The target is the protein encoded by a DNA damage-inducible gene of the SOS regulon, dependent on cyclic AMP and H-NS: MAVIVKYVVERNGEEKMTFTSKAEADAYDKMLDMADELFELLGKSALIEDEAKQEELAMFLAQNKEDVLCALGAKRKPAPATGKKPKAVADSDDDESVDDAA

The starting design is a 65-residue minibinder: GKRVVFEKDGLIVYQDDSGTVILEYYDENGNFITETFELDPKYPRVSVEPHKDSFTVIFRKVRPQ

Folding the sequences together gives this model.
């Protein structure tokens, strides 16, 4: 007898997505919350006539929130693979890292 | 108390007064298995879907409206 455990995210009695990890289910649920907020915000702009496209865009922004935050200046841009010098990364502000030692 | 949520073909699922879900079954090798899932208020409902040679135990996340 094999037993499989799954976690389902529902909204308004409708199954939205199924996961094998509670952490993934929780993350998806949070993403749906963000998309709902973004949908309302996009509606305030009055720039999008097609409600389906408004929903699609809201989902896209929620799915890409890190990129959105970077674009808004709320998060640091990802460092290049080499930082300010090759491999200089104990902490972003410390120059003695092995630094440059390449 | 405990209440039985599902009982069929060698799988028993209970939920106790604290909301803890307990699975009891024999695996494919005949070993008795007990699995315990403490209540997470975000996943308050459990259901079981039987299949040919398996069961899927489903925890459902419920949103306040």
């Amino acid at each position: 007898m094999a037993v499989i455990v799954k976690y389902v995210v529902e909204r308004n009695g409708e199954e939205k997505m199924t996961f094998t990890s509670k952490a993934e289910a929780d993350a998806y649920d949070k993403m749906l919350d963000m998309a709902d907020e973004l949908f309302e915000l996009l509606g305030k702009s009055a720039l999008i006539e097609d409600e389906a496209k408004q929903e699609e865009l809201a989902m896209f922004l929620a799915q890409n929130k890190e990129d959105v935050l970077c674009a808004l200046g709320a998060k640091r841009k990802p460092a290049p693979a080499t930082g300010k010098k090759p491999k200089a990364v104990a902490d972003s502000d410390d120059d003695e890292s092995v630094d440059d030692a390449a | 108390g405990k209440r039985v949520v599902f009982e069929k073909d060698g799988l028993i699922v209970y939920q106790d007064d604290s909301g803890t879900v307990i699975l009891e079954y024999y695996d494919e090798n005949g070993n008795f298995i007990t699995e315990t899932f403490e209540l997470d208020p975000k996943y308050p409902r459990v259901s079981v879907e039987p299949h040919k040679d398996s069961f899927t135990v489903i925890f459902r996340k419920v949103r306040p409206q």

The site consists of the target's N-terminal strand, from Ala2 to Arg11, and a neighbouring helix that presents Lys22, Ala25, Asp26, Asp29 and Asp33. The binder's sixth strand pairs with the target strand through backbone hydrogen bonds, while its loops reach toward the helix. Every structure and outcome here is computed, so each effect is a plausible prediction that no experiment has checked.

## Phenylalanine at 43

If we mutate the binder's tyrosine 43 to phenylalanine, is it predicted to hold the target more firmly? No, less firmly. This loop tyrosine rests against the target's Tyr7, Lys22, Ala25 and Asp26, and hydrogen-bonds to Asp26. Phenylalanine lacks the hydroxyl, which suggests that the polar tip matters, but the variant has no reliable pose to inspect. The starting design remains the current lead.

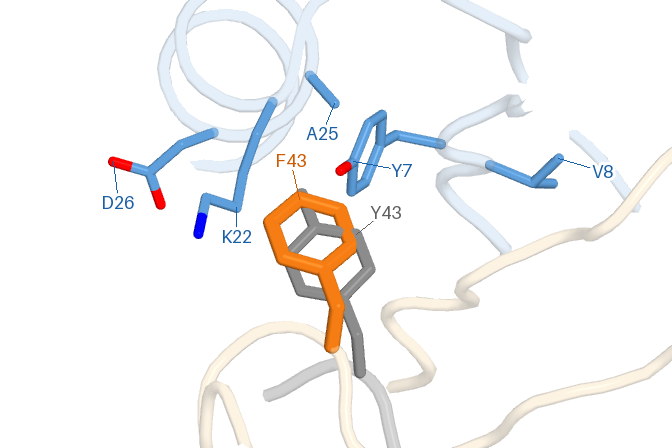
Tyrosine 43 to phenylalanine, with the old side chain gray, the new one orange, and the target's Tyr7, Lys22, Ala25 and Asp26 blue. Each close-up shows one of several predicted models, with close polar atoms joined by dashes; the description keeps to bonds found in a majority of the models.

## Aspartate at 42

Would lysine 42 to aspartate be a step backward in predicted binding? No, a step forward. The lysine, in the same loop, only grazes the target's Asp26. Aspartate makes no lasting contact, and the binder's Tyr43 loses touch with the target's Ala25, so the contacts do not explain the gain. This variant becomes the current lead.

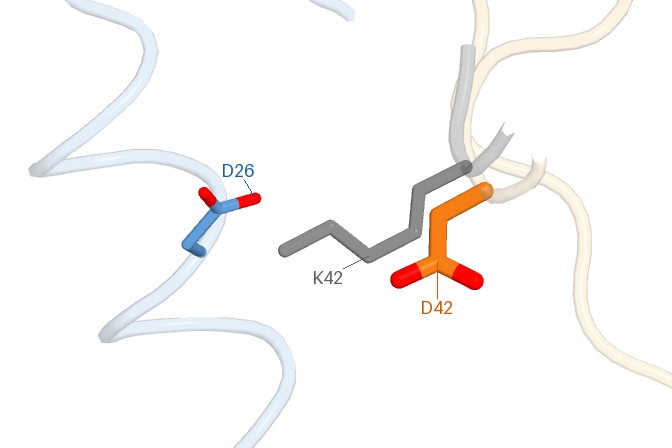
Lysine 42 to aspartate, with the target's Asp26.

## Valine at 23

Is leucine 23 to valine an upgrade? No, the model calls it a downgrade. From the binder's third strand, leucine just reaches the target's Val3, and the shorter valine falls out of steady contact. Other contacts appear, including the binder's Thr56 against the target's Ile4, so the cost may lie partly in the binder's own packing. We keep leucine.

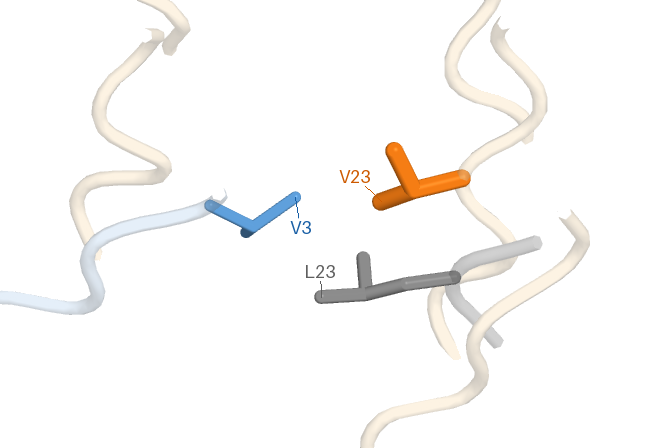
Leucine 23 to valine, with the target's Val3.

## Asparagine at 43

Suppose we introduce tyrosine 43 to asparagine: what happens to predicted binding? It decreases. Asparagine holds none of tyrosine's contacts with the target's Tyr7, Lys22 and Asp26. The salt bridges from binder Asp40 to target Lys22 and from binder Lys61 to target Asp29 also go. Since phenylalanine fares poorly too, this position seems to need both the ring's reach and its hydroxyl. Tyrosine stays.

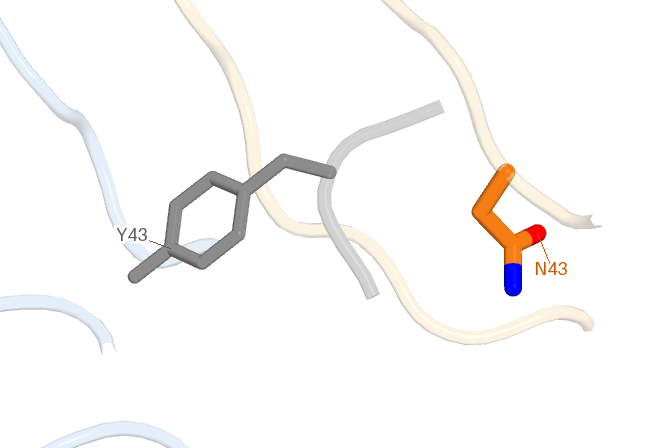
Tyrosine 43 to asparagine, with the old binder laid onto the new pose and no target residue near enough to draw.

## Arginine at 28

Is modelled binding preserved in the glutamate 28 to arginine variant? Yes, essentially preserved. Either loop residue lies against the target's Met1. That contact probably uses the side chain's hydrocarbon stem, leaving the charge with little role. The current lead is unchanged.

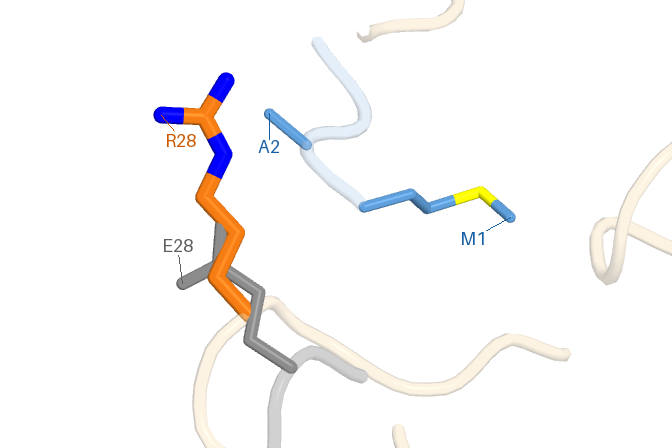
Glutamate 28 to arginine, with the target's Met1 and Ala2.

## Leucine at 37

Does phenylalanine 37 to leucine reduce the binder's predicted affinity? Yes, it does. Both residues reach from the fourth strand to the target's Val5, but leucine may cover this nonpolar spot less fully than a ring. The binder's Lys61 also loses its salt bridge to the target's Asp26, and the binder's Asp42 comes near that same negative charge. We keep phenylalanine.

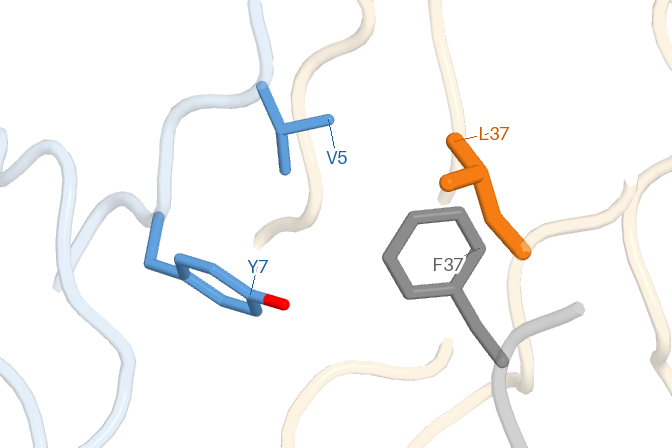
Phenylalanine 37 to leucine, with the target's Val5 and Tyr7.

## Glutamate at 27

With aspartate 27 to glutamate, would we expect a firmer hold? No, about as firm as before. This third-strand position brushes the target's Met1 with either residue. Glutamate keeps the charge, and its extra length finds no new partner, so the current lead stands.

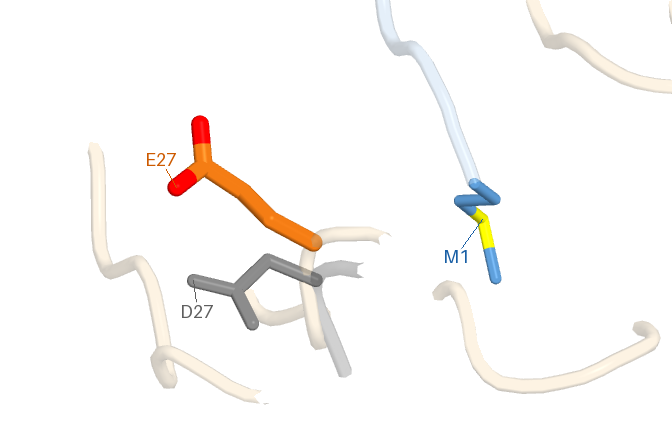
Aspartate 27 to glutamate, with the target's Met1.

## Tryptophan at 27

Would aspartate 27 to tryptophan set the binder back? Yes, predicted binding worsens. Tryptophan turns a glancing contact with the target's Met1 into real packing, and the binder's Tyr43 and Thr56 gain contacts too. None of this explains the loss, although such a bulky, rigid ring may be awkward to accommodate here. Aspartate stays.

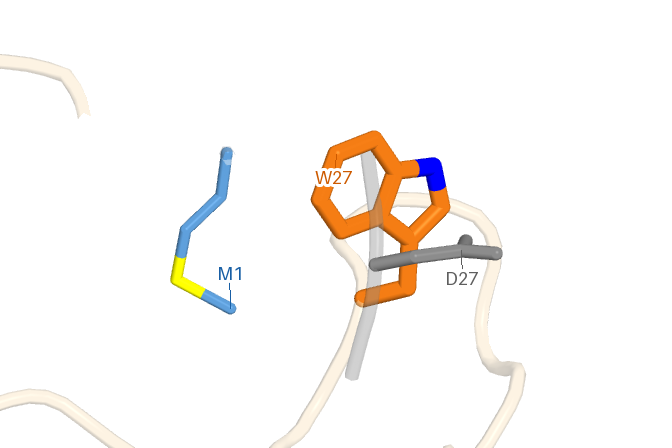
Aspartate 27 to tryptophan, with the target's Met1 and the old binder laid onto the new pose.

## Isoleucine at 59

Is phenylalanine 59 to isoleucine an upgrade? No, it is a predicted downgrade. On the pairing strand, phenylalanine spans the target's Val5 and Tyr7. Isoleucine keeps the backbone bonds to the target's Lys6 and Val8 and still meets Tyr7, but loses Val5. The binder's Asp40 also lets go of the target's Lys22. The broad ring seems to fit this hydrophobic surface better, and we retain it.

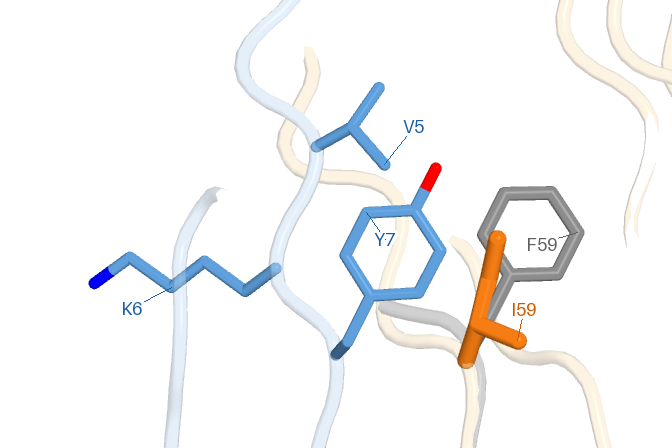
Phenylalanine 59 to isoleucine, with the target's Val5, Lys6 and Tyr7.

## Aspartate at 60

What happens to computed binding if we mutate arginine 60 to aspartate? It stays put. Arginine, also on the pairing strand, forms salt bridges with the target's Glu10 and Glu15. Aspartate gives these up and sits near Glu10's like charge, while packing against the target's Val8. Solvent may screen these charges, or new hydrogen bonds from the binder's Tyr43 to the helix backbone may compensate. The current lead keeps arginine.

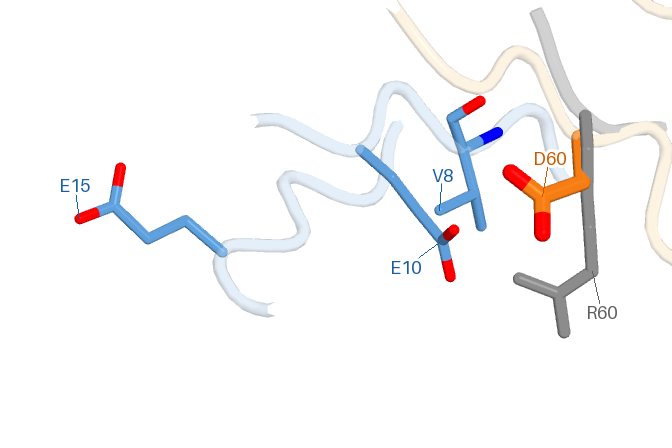
Arginine 60 to aspartate, with the target's Val8, Glu10 and Glu15.

## Glutamate at 9

Does predicted binding survive aspartate 9 to glutamate? Yes, essentially intact. The loop aspartate skims the target's Met1, whereas glutamate has no persistent contact. The binder's Arg60 also stops packing against the target's Glu10. Neither contact appears to carry much weight, and the current lead stands.

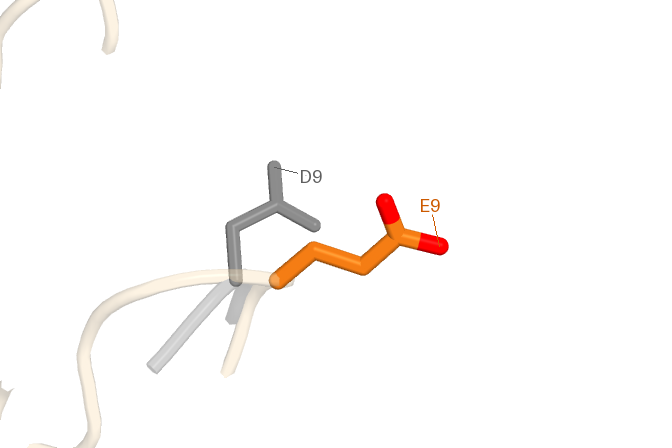
Aspartate 9 to glutamate, with no target residue close enough to show.

## Methionine at 65

Does glutamine 65 to methionine lower the modelled affinity? No, it leaves it as is. The binder's last residue leans on the target's Asn12 in both cases. The side chains are similar in length, and at a presumably mobile chain end their polarity seems to matter little. We keep glutamine.

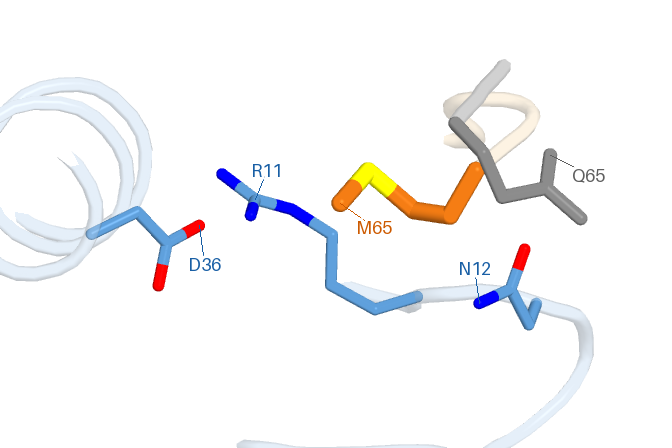
Glutamine 65 to methionine, with the target's Arg11, Asn12 and Asp36.

## Methionine at 27

Would aspartate 27 to methionine tighten the predicted grip? No, it is about the same. Methionine drops even aspartate's faint contact with the target's Met1. The charge is evidently dispensable, and with glutamate also tolerated, bulk becomes the likelier trouble with tryptophan. The current lead is unchanged.

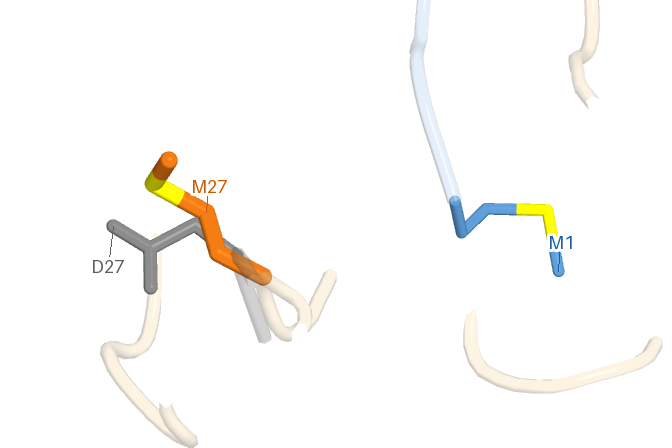
Aspartate 27 to methionine, with the target's Met1.

## Isoleucine at 57

Is valine 57 to isoleucine a step backward? Yes, computed binding worsens. Both residues make backbone hydrogen bonds to the target's Ile4 and Lys6, and isoleucine adds packing against its Val3. No lost contact accounts for the result, though the extra carbon may crowd the middle of the paired strands. Valine stays.

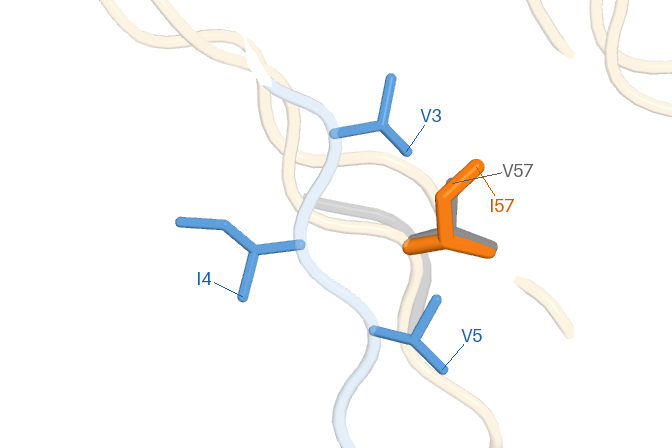
Valine 57 to isoleucine, with the target's Val3, Ile4 and Val5.

## Leucine at 40

Is aspartate 40 to leucine an upgrade? No, in the model it is more of a sidegrade. The loop aspartate forms a salt bridge with the target's Lys22 but also sits near its negative Asp26. Leucine engages neither, so the lost attraction and the relieved repulsion may roughly cancel. The current lead keeps aspartate.

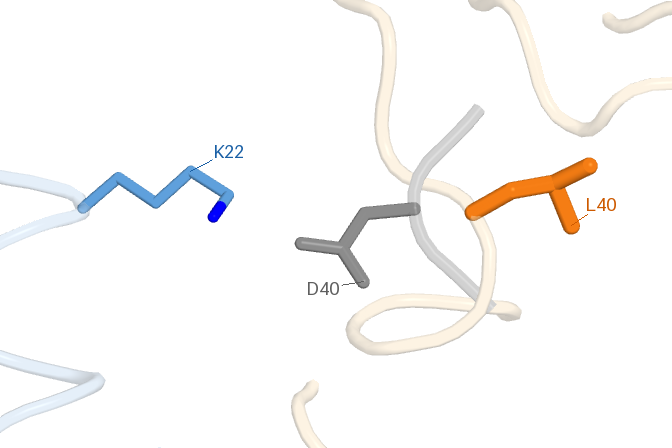
Aspartate 40 to leucine, with the target's Lys22.

## Tyrosine at 55

If we introduce phenylalanine 55 to tyrosine, what does predicted binding do? It increases. Either ring, near the start of the pairing strand, packs against the target's Met1, with backbone bonds to its Ala2 and Ile4. Farther along, the binder's Arg60 and Arg63 lose some packing. The contacts offer no clear explanation, though a hydroxyl may suit a partly exposed position. This variant becomes the current lead.

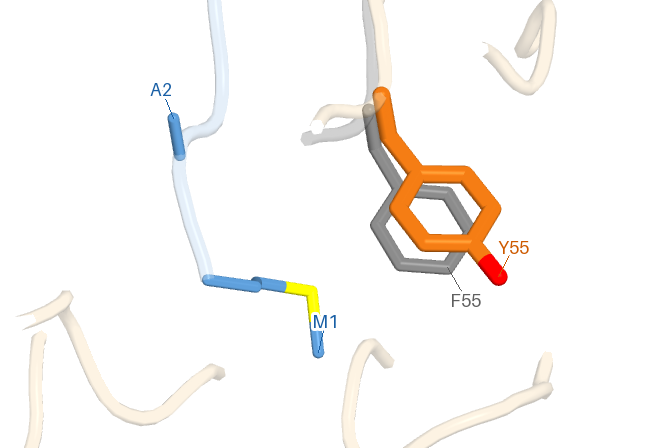
Phenylalanine 55 to tyrosine, with the target's Met1 and Ala2.

## Tryptophan at 44

Is modelled binding preserved with proline 44 to tryptophan? Preserved and improved. Proline, on the fifth strand, has no stable contact with the target, whereas tryptophan settles against the target's Tyr7 and Lys22. Its broad ring probably suits the aromatic surface of one and the hydrocarbon stem of the other.

The surroundings rearrange as well. The binder's Leu39 now meets the target's Lys22 as Asp40 releases it, and Tyr43 leaves the target's Tyr7. The binder's Thr56 and Arg60 gain packing on the target's Ile4 and Val8, respectively. We carry this mutation forward.

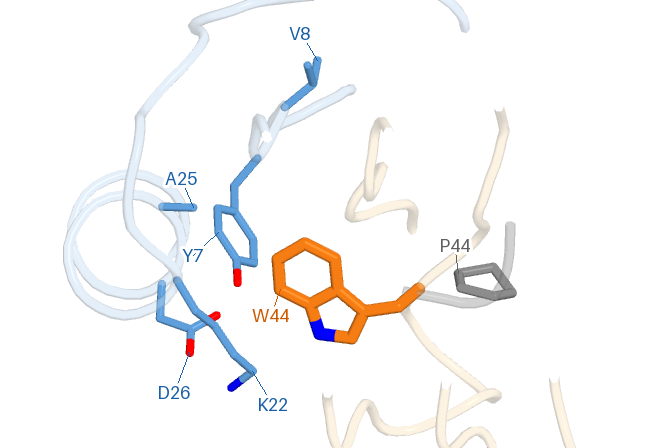
Proline 44 to tryptophan, with the target's Tyr7, Val8, Lys22, Ala25 and Asp26.

## What this target wants

The best design combines lysine 42 to aspartate, phenylalanine 55 to tyrosine and proline 44 to tryptophan. It is predicted to be far better than the start, with a confidently modelled interface.

Its sequence is: GKRVVFEKDGLIVYQDDSGTVILEYYDENGNFITETFELDPDYWRVSVEPHKDSYTVIFRKVRPQ

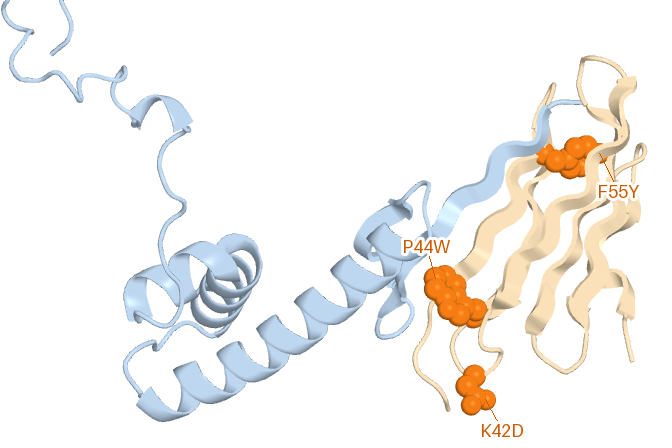
The final complex, with the target pale blue, the binder pale orange and side chains that differ from the start as orange spheres.

The predictions favor a binder strand that pairs with the target from Ala2 to Glu10, with backbone bonds from Tyr55, Val57, Phe59 and Lys61. Around it they favor aromatic side chains: Tyr55 on the target's Met1, Phe37 and Phe59 on its Val5, and Trp44 against its Tyr7 and Lys22. Binder position 43 prefers tyrosine in the variants tried, although Tyr43 has no steady target contact in the final model.

The binder's Lys61 and Arg63 face the target's acidic Asp26, Asp29 and Asp33, but neither is mutated, so their importance is untested. Aspartate is favored over lysine at binder position 42, while the charges at 27, 28, 40 and 60 appear negotiable.

The predictions discourage shrinking the binder's hydrophobic side chains at 23, 37 and 59, enlarging Val57, or placing tryptophan at 27. Added bulk is favored at 44, where a large ring finds room between the target's strand and helix.